The target is a HEAT repeat domain-containing protein from Archangiaceae.

Target sequence: MASSPGAPEPRQAALYEFLFTNLASWHLALLRRVLANPREAPDIRGQAAEALGCHYARYRHRWQRRYRRLVETLEHGLEDPAPEVRFWSIYALTCMEEARVLPRLRLIAATDTASCPGMWTLRQEALWAIAQFEGRDIDDPRTL

Starting minibinder sequence: LSNFKNLDPSTQFELEIGERLRSEIMEAIKEGEEGYKRLGKAAEEMKKEVRESPDLSEEDKEEVISKIEMVEKILDSN

Backbone model:
């Protein structure tokens, strides 16, 4: 049955596999490199954290090992010296539904005194994230 | 992915090459054999641009080129 109508051409199948494995992981690695680089501007590093969480969460079933490394990278971002990176790492991990970070979020809510420029405080973002994990909808984190 | 502004030039170059490669692959799949020929030419053009890049280290050039060559290897397999 060399001509099965459901079977893709071998080069086409290999190109699709390249797109969803090698190319996608390459872009993921580039964003992680931006986030990890202290010489990049803090707002750029924050944008990388946001993009990683918001755009790549949907691929967790396809990229289990790379997904775990992404989670670890964003968890490290929770301790970054830049408040923009900490803020967007909280946001990203919440989008990814990674409840294992709840103890760290509670610590941030209790101890972090910074604000993300243009947004709100790290405490407010952490409390918002905790509420999301507890199934509570907060319309405006600034009320926290 | 290419929404970032003021990104480091080497990282921006890699993102742009990666997005161009993605686009060329998607077009080639739609077109079949003629598309595969054009993808092969585009791959050679992209490798030239990578080799001539003032923004990438030699190590980064080798890595990007190796990814483009994986595509070329797929095109050469029968």
């Amino acid at each position: 049955m060399a001509s099965s109508p459901g079977a893709p051409e071998p080069r086409q199948a290999a190109l699709y596999e390249f797109l969803f494995t090698n190319l996608a992981s390459w872009h993921l690695a580039l964003l992680r490199r931006v986030l990890a680089n202290p010489r990049e501007a803090p707002d750029i590093r924050g944008q990388a954290a946001e993009a990683l969480g918001c755009h790549y969460a949907r691929y967790r079933h396809r990229w289990q090992r790379r997904y775990r490394r992404l989670v670890e990278t964003l968890e490290h971002g929770l301790e970054d010296p830049a408040p923009e990176v900490r803020f967007w790492s909280i946001y990203a991990l919440t989008c990814m539904e990674e409840a294992r970070v709840l103890p760290r979020l509670r610590l941030i809510a209790a101890t972090d005194t910074a604000s993300c420029p243009g947004m709100w405080t790290l405490r407010q973002e952490a409390l918002w994230a905790i509420a999301q994990f507890e199934g509570r909808d907060i319309d405006d984190p600034r009320t926290l | 992915l290419s929404n970032f502004k003021n990104l480091d030039p080497s990282t921006q170059f890699e993102l742009e090459i990666g997005e161009r490669l993605r686009s060329e692959i998607m077009e080639a799949i739609k077109e079949g054999e003629e598309g595969y020929k054009r993808l092969g030419k585009a791959a050679e053009e992209m490798k030239k641009e990578v080799r001539e890049s003032p923004d990438l280290s030699e190590e980064d050039k080798e890595e990007v080129i190796s990814k483009i060559e994986m595509v070329e290897k797929i095109l050469d397999s029968n």

All structures and binding outcomes described here are computed; none is measured experimentally.

The first candidate carries E19F, in the binder's first helix. There is reason to expect that it binds neither more nor less strongly than the starting design, which remains the reference. Binder Glu19 only grazes target His27, whereas phenylalanine lies against target His27 and His55 and adds a backbone hydrogen bond with His27. Elsewhere, binder Glu14 loses its salt bridge to target Arg33 and binder Arg22 approaches the like-charged target Arg58, so gains and losses may cancel.

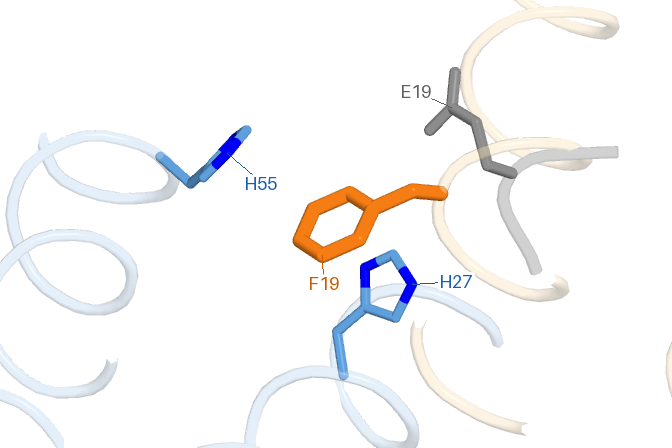
E19F beside target His27 and His55, with the old side chain in gray, the new one in orange and target residues in blue. Only one of the repeated predictions is pictured each time, with dashes for its possible hydrogen bonds; the text follows the consensus of the predictions, so the two can differ.

The next candidate pairs E14F in the first helix with K67Y in the third. According to the prediction, it is worse at holding the target and is not retained. Phenylalanine touches target Trp26, Leu30 and Arg33 but cannot reproduce the glutamate's hydrogen bond to Trp26 or salt bridge to Arg33. Tyrosine keeps the lysine's contact with target Trp26 and also reaches Phe18 and Asn22. Either change could be responsible.

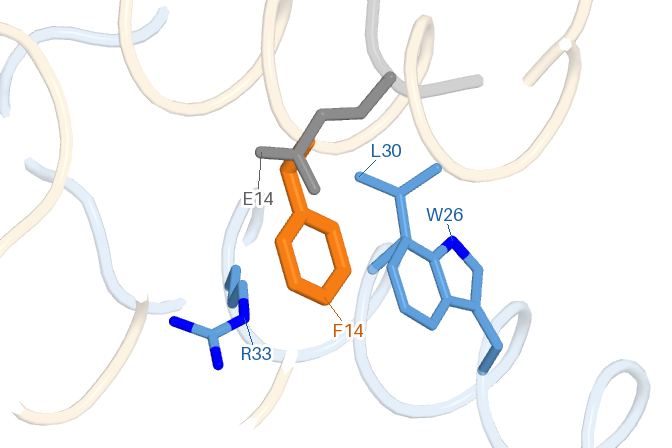
E14F with target Trp26, Leu30 and Arg33.

Versus the reference, the L15F candidate is probably the stronger binder. In the first helix, binder Leu15 meets only target Leu30, while phenylalanine spans both Leu30 and Leu31. The larger ring plausibly covers this hydrophobic patch more completely. This candidate becomes the reference.

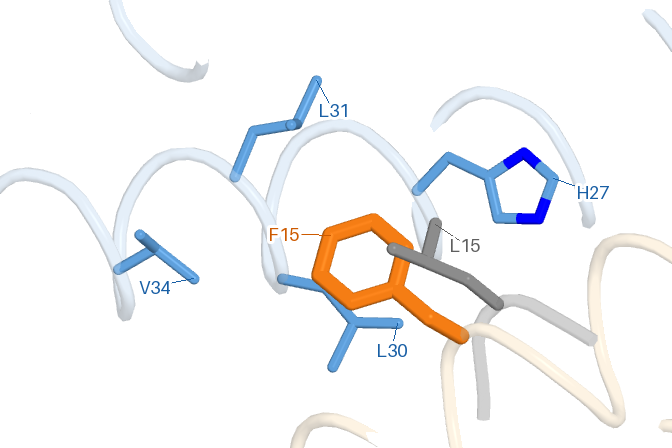
L15F with target His27, Leu30, Leu31 and Val34.

Predicted binding by the V64A candidate trails that of the reference, so valine stays. Either side chain at this third-helix position touches target Trp26, but alanine presumably buries less of the indole ring. Binder Thr11 also stops resting against target Arg33, while binder Lys67 gains contact with target Asn22.

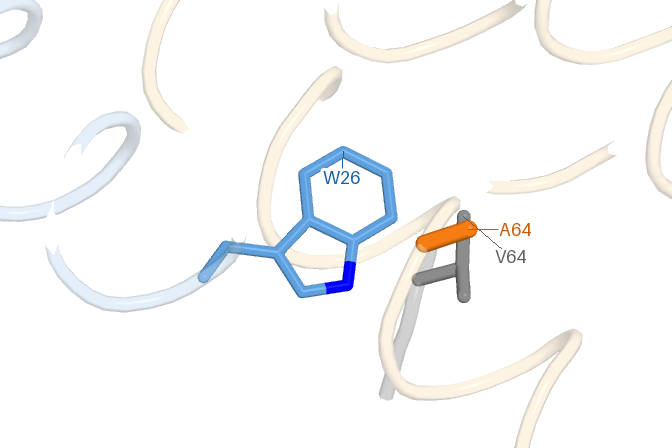
V64A beside target Trp26.

There is reason to expect that T11E, in the first helix, makes binding much weaker, and it is set aside. Binder Thr11 lies against target Arg33 and hydrogen bonds to it. Glutamate might seem a natural partner for arginine, but the candidate cannot be placed reliably on the target, leaving no new contacts to explain the loss.

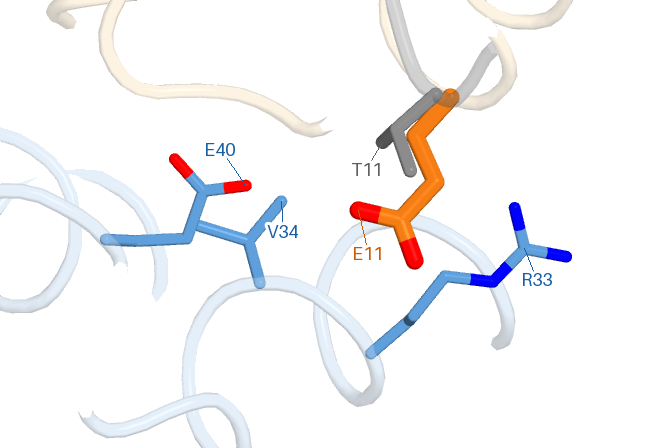
T11E superimposed on the reference pose, with target Arg33, Val34 and Glu40.

According to the prediction, E33D in the second helix makes the binder no better or worse at holding the target. Both acids form a salt bridge with target Arg11, suggesting that this pairing tolerates a shorter side chain. The reference keeps Glu33.

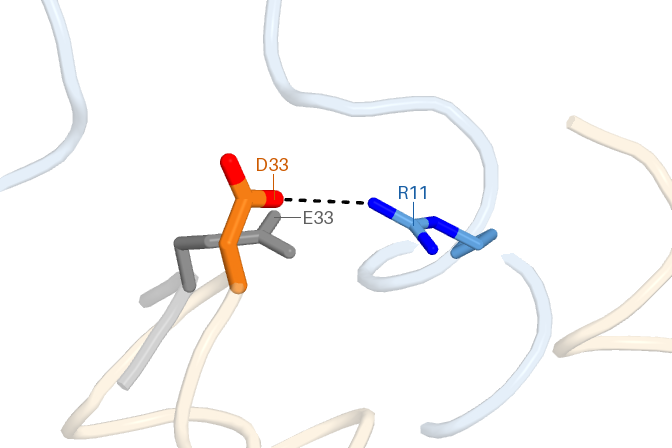
E33D beside target Arg11.

Versus the reference, the K67M candidate is predicted to be the weaker binder and is not carried forward. Methionine retains the lysine's contact with target Trp26 and adds Phe18 and Asn22. Meanwhile, binder Arg22 gains a hydrogen bond to target His27, and binder Thr11 loses both its hydrogen bond and its packing with target Arg33. These mixed shifts offer no clear cause.

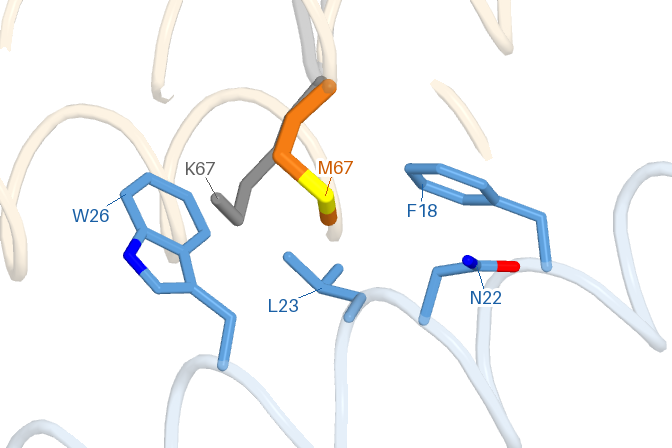
K67M with target Phe18, Asn22, Leu23 and Trp26.

Modelled binding by the E14V candidate falls behind that of the reference, which is kept. Valine still touches target Trp26 and Leu30 but gives up the hydrogen bond to Trp26 and the salt bridge to Arg33. Binder Ile17 also parts from target Trp26. Hydrophobic contact alone appears insufficient to replace the glutamate.

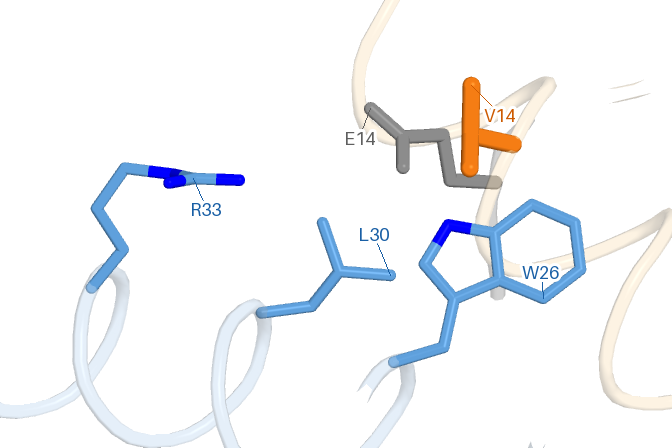
E14V with target Trp26, Leu30 and Arg33.

Another candidate combines D8E, in the loop before the first helix, with R22Q within that helix. There is reason to expect stronger binding from this pair, and both changes join L15F in the reference. Binder Glu8 preserves the aspartate's backbone hydrogen bond with target Glu40 and now lies along target Arg39 and Glu40, despite the latter's like charge. Binder Gln22 meets target Leu19 and Leu23 as arginine does, and binder Thr11 loses its hydrogen bond to target Arg33. The benefit could come from broader loop contact, removal of a charge beside the leucines, or both.

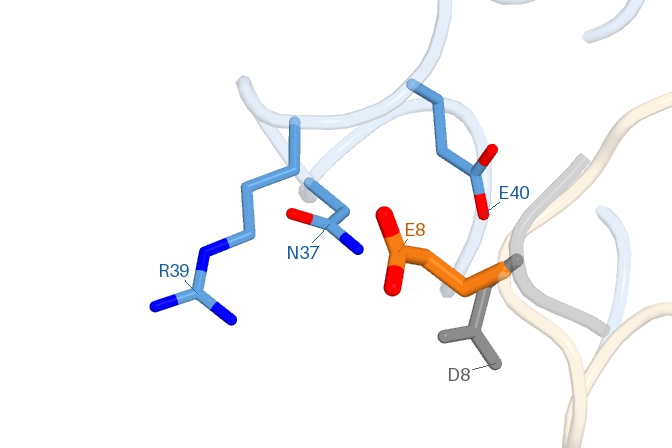
D8E with target Asn37, Arg39 and Glu40.

According to the prediction, E14L together with E33D leaves the binder worse at holding the target, and neither is kept. Leucine touches target Trp26 and Leu30 without the glutamate's polar bonds, and target Arg33 pairs with binder Asp60 instead. Binder Ile17 and Lys67 both lose contact with target Trp26. Because binder Asp33 maintains the bridge to target Arg11 and is neutral when tried alone, E14L is the likelier cause.

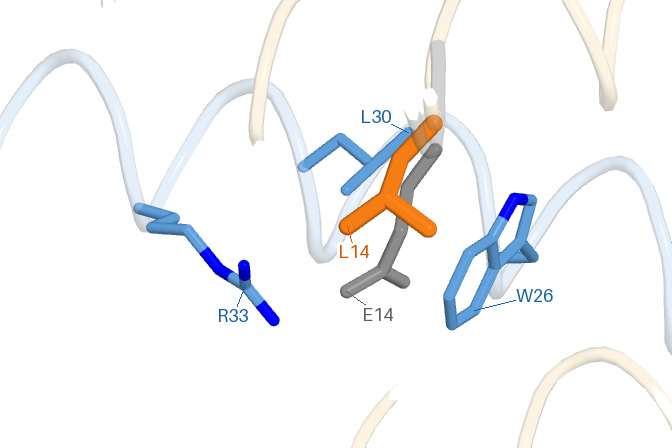
E14L with target Trp26, Leu30 and Arg33.

Versus the reference, the G18L candidate is probably an equally good binder. Binder Gly18, in the first helix, scarcely reaches target Leu23 and Trp26, whereas leucine settles against both and against His27. Binder Glu8 loses contact with target Arg39, but it is unclear why the added packing brings no benefit. Glycine stays.

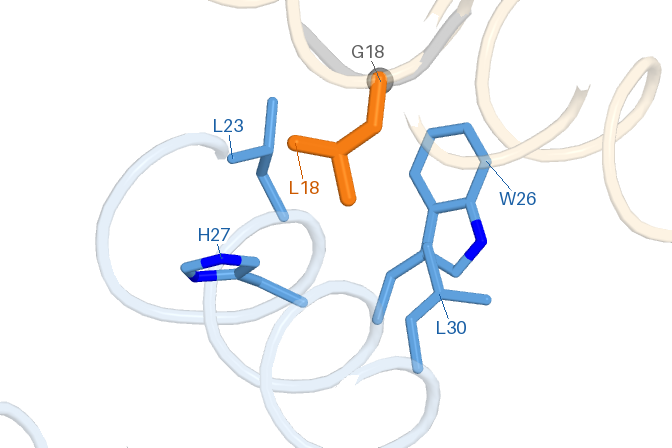
G18L with target Leu23, Trp26, His27 and Leu30.

With N6G in the opening loop and V64A in the third helix, computed binding trails that of the reference, and the pair is dropped. Asparagine and glycine alike only brush target Glu40, and alanine still meets target Trp26. The binder's loop loosens, with Phe4, Leu7 and Glu8 losing contact with target Ile44, Glu40 and Arg39, respectively. V64A is unfavorable alone and could suffice, although glycine's flexibility may contribute.

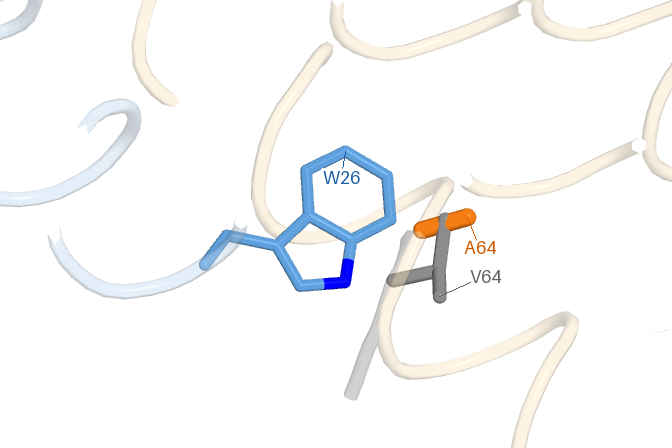
V64A next to target Trp26.

There is reason to expect that I25D in the first helix, combined with E33Q, makes binding much weaker. Binder Ile25 sits among target Leu15, Phe18 and Leu19; aspartate loses Phe18 and places a charge against the leucines, which is likely costly. Glutamine gives up the salt bridge to target Arg11 and hardly reaches it. Binder Glu14 also loses its hydrogen bond to target Trp26. The effects of the two changes cannot be separated, and neither is retained.

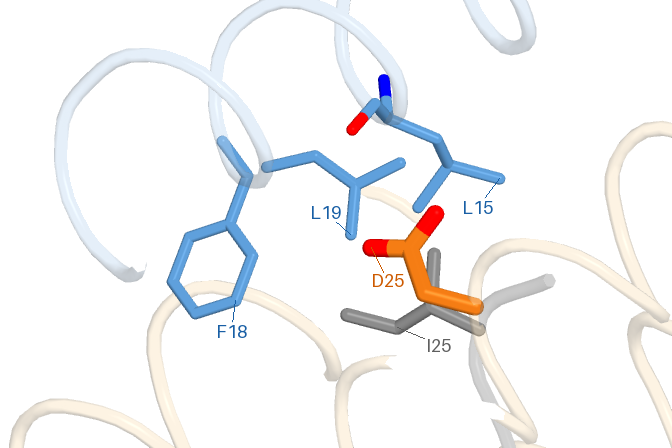
I25D with target Leu15, Phe18 and Leu19.

According to the prediction, the reversion E8D combined with M70E in the third helix makes the binder worse at holding the target. Binder Asp8 keeps the backbone hydrogen bond with target Glu40 but no longer lies along Arg39 and Glu40. Binder Met70 rests against target Phe18 and Asn22; glutamate hydrogen bonds to Asn22 but brings a charge beside the aromatic ring. Either effect may matter, and the reference stands.

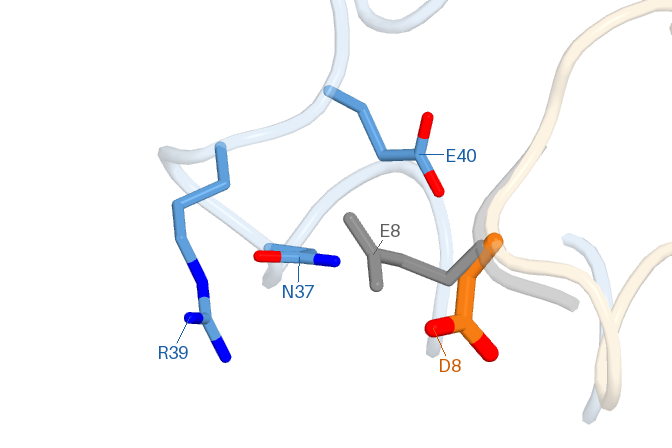
E8D with target Asn37, Arg39 and Glu40.

Versus the reference, the candidate with E14M and K67I is expected to be the weaker binder and is set aside. Methionine keeps only the nonpolar contacts with target Trp26 and Leu30, while isoleucine adds target Phe18 to the lysine's Trp26 contact. Binder Glu63 now hydrogen bonds to target Trp26 and, like binder Asp60, pairs with target Arg33. These replacement bonds apparently do not compensate for the two changes.

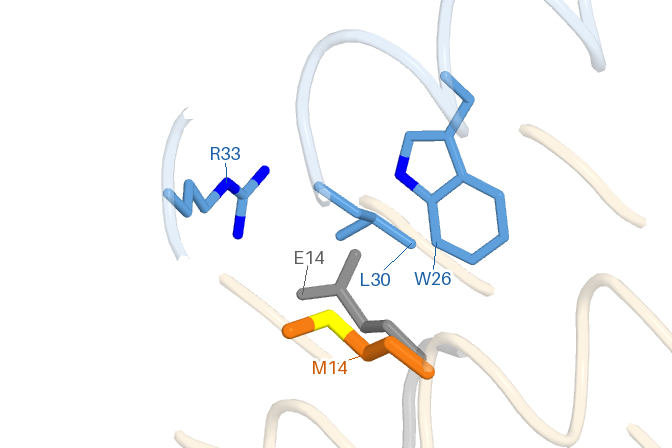
E14M with target Trp26, Leu30 and Arg33.

Predicted binding by the K73R candidate resembles that of the reference. Neither side chain at this third-helix position makes a lasting contact with the target, and the charge is conserved, which fits the outcome. Binder Glu8 slips away from target Arg39 without evident cost. Lysine stays.

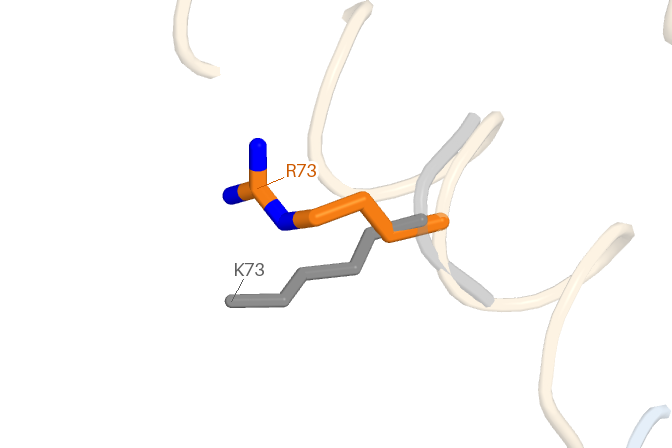
K73R, with no target residue near enough to be drawn.

There is reason to expect that E8H together with the reversion F15L makes binding much weaker, so both are dropped. Histidine retains the backbone hydrogen bond with target Glu40 but not the glutamate's packing along Arg39 and Glu40. Binder Phe15 covers target His27, Leu30 and Leu31 in this reference, whereas leucine reaches only Leu30. The earlier L15F result suggests that removing the ring contributes, but the histidine's share is unknown.

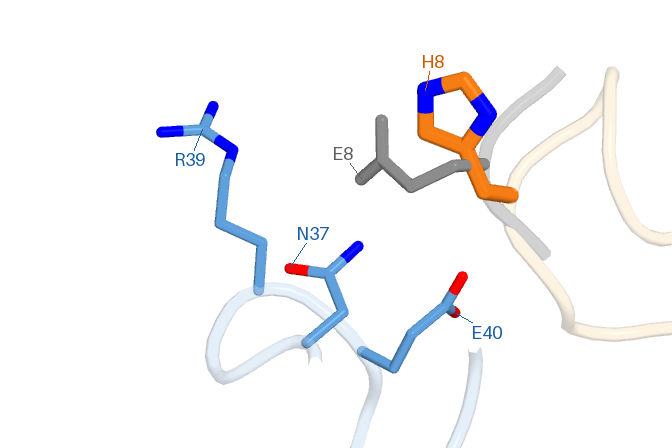
E8H with target Asn37, Arg39 and Glu40.

According to the prediction, E14M with K67M makes the binder worse at holding the target, and the reference is unchanged. Binder Met14 lacks the glutamate's polar bonds to target Trp26 and Arg33, while binder Met67 extends beyond target Trp26 to Phe18 and Leu23. Binder Asp60 again pairs with target Arg33, and binder Ile17 leaves target Trp26. K67M is unfavorable alone, so the loss need not arise solely at position 14.

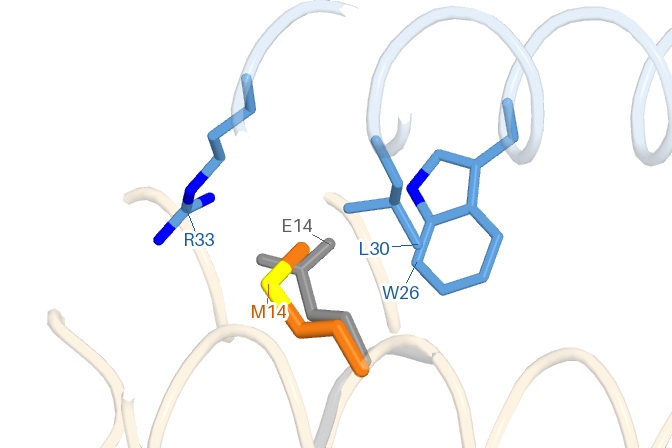
E14M beside target Trp26, Leu30 and Arg33.

With E14M alone, modelled binding trails that of the reference, and glutamate is retained. Methionine touches target Trp26 and Leu30 but forms neither the hydrogen bond nor the salt bridge. Binder Glu63 and Asp60 take over those bonds, while binder Leu7, Glu8 and Ile17 lose contact with target Glu40, Arg39 and Trp26, respectively. The glutamate seems valuable for combining packing and polar bonds at one site, perhaps holding its neighbors in place.

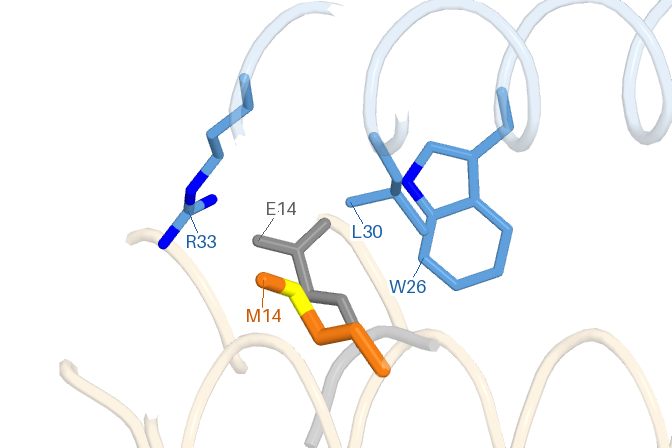
E14M and the surrounding target residues Trp26, Leu30 and Arg33.

The best design overall carries D8E, L15F and R22Q. It is predicted to bind far better than the starting design, and its interface is modelled with confidence.

Final sequence: LSNFKNLEPSTQFEFEIGERLQSEIMEAIKEGEEGYKRLGKAAEEMKKEVRESPDLSEEDKEEVISKIEMVEKILDSN

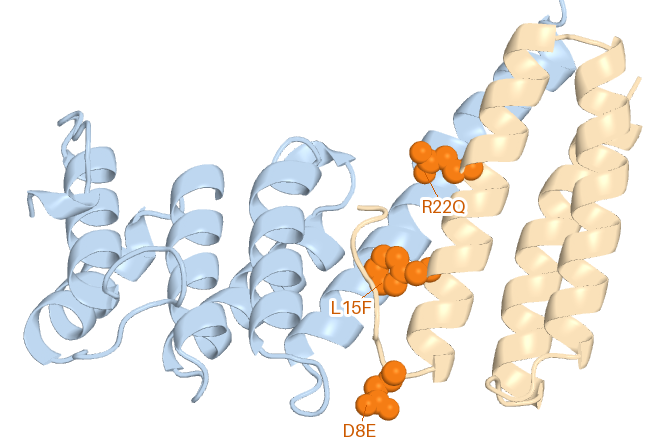
The final complex, with the target in pale blue, the binder in pale orange and the side chains changed by D8E, L15F and R22Q as orange spheres.

The predictions favor a binder that covers two hydrophobic regions of this target. Around target Leu15, Phe18 and Leu19, the interface rests on largely nonpolar side chains: binder Leu21, Ile25, Met26, Ile29, Tyr36, Leu39, Met70, Val71 and Ile74. Around target Trp26, Leu30 and Leu31, the preference is for phenylalanine over leucine at binder position 15 and valine over alanine at 64, with binder Phe4 and Ile17 adding cover.

They also favor specific polar partners. Binder Glu14 engages target Trp26 and Arg33, binder Thr11 lies against that same arginine, and either acid at binder position 33 pairs with target Arg11. Binder Glu8, against the target's Arg39 and Glu40 loop, and binder Gln22 are supported only as a pair.

The predictions argue against hydrophobic replacements for binder Glu14, glutamate at position 11 and methionine in place of Lys67. Acids at binder positions 25 and 70 also look unfavorable, though each is tried only alongside another change. Extra hydrophobic bulk at binder positions 18 or 19 adds contact without improving predicted binding.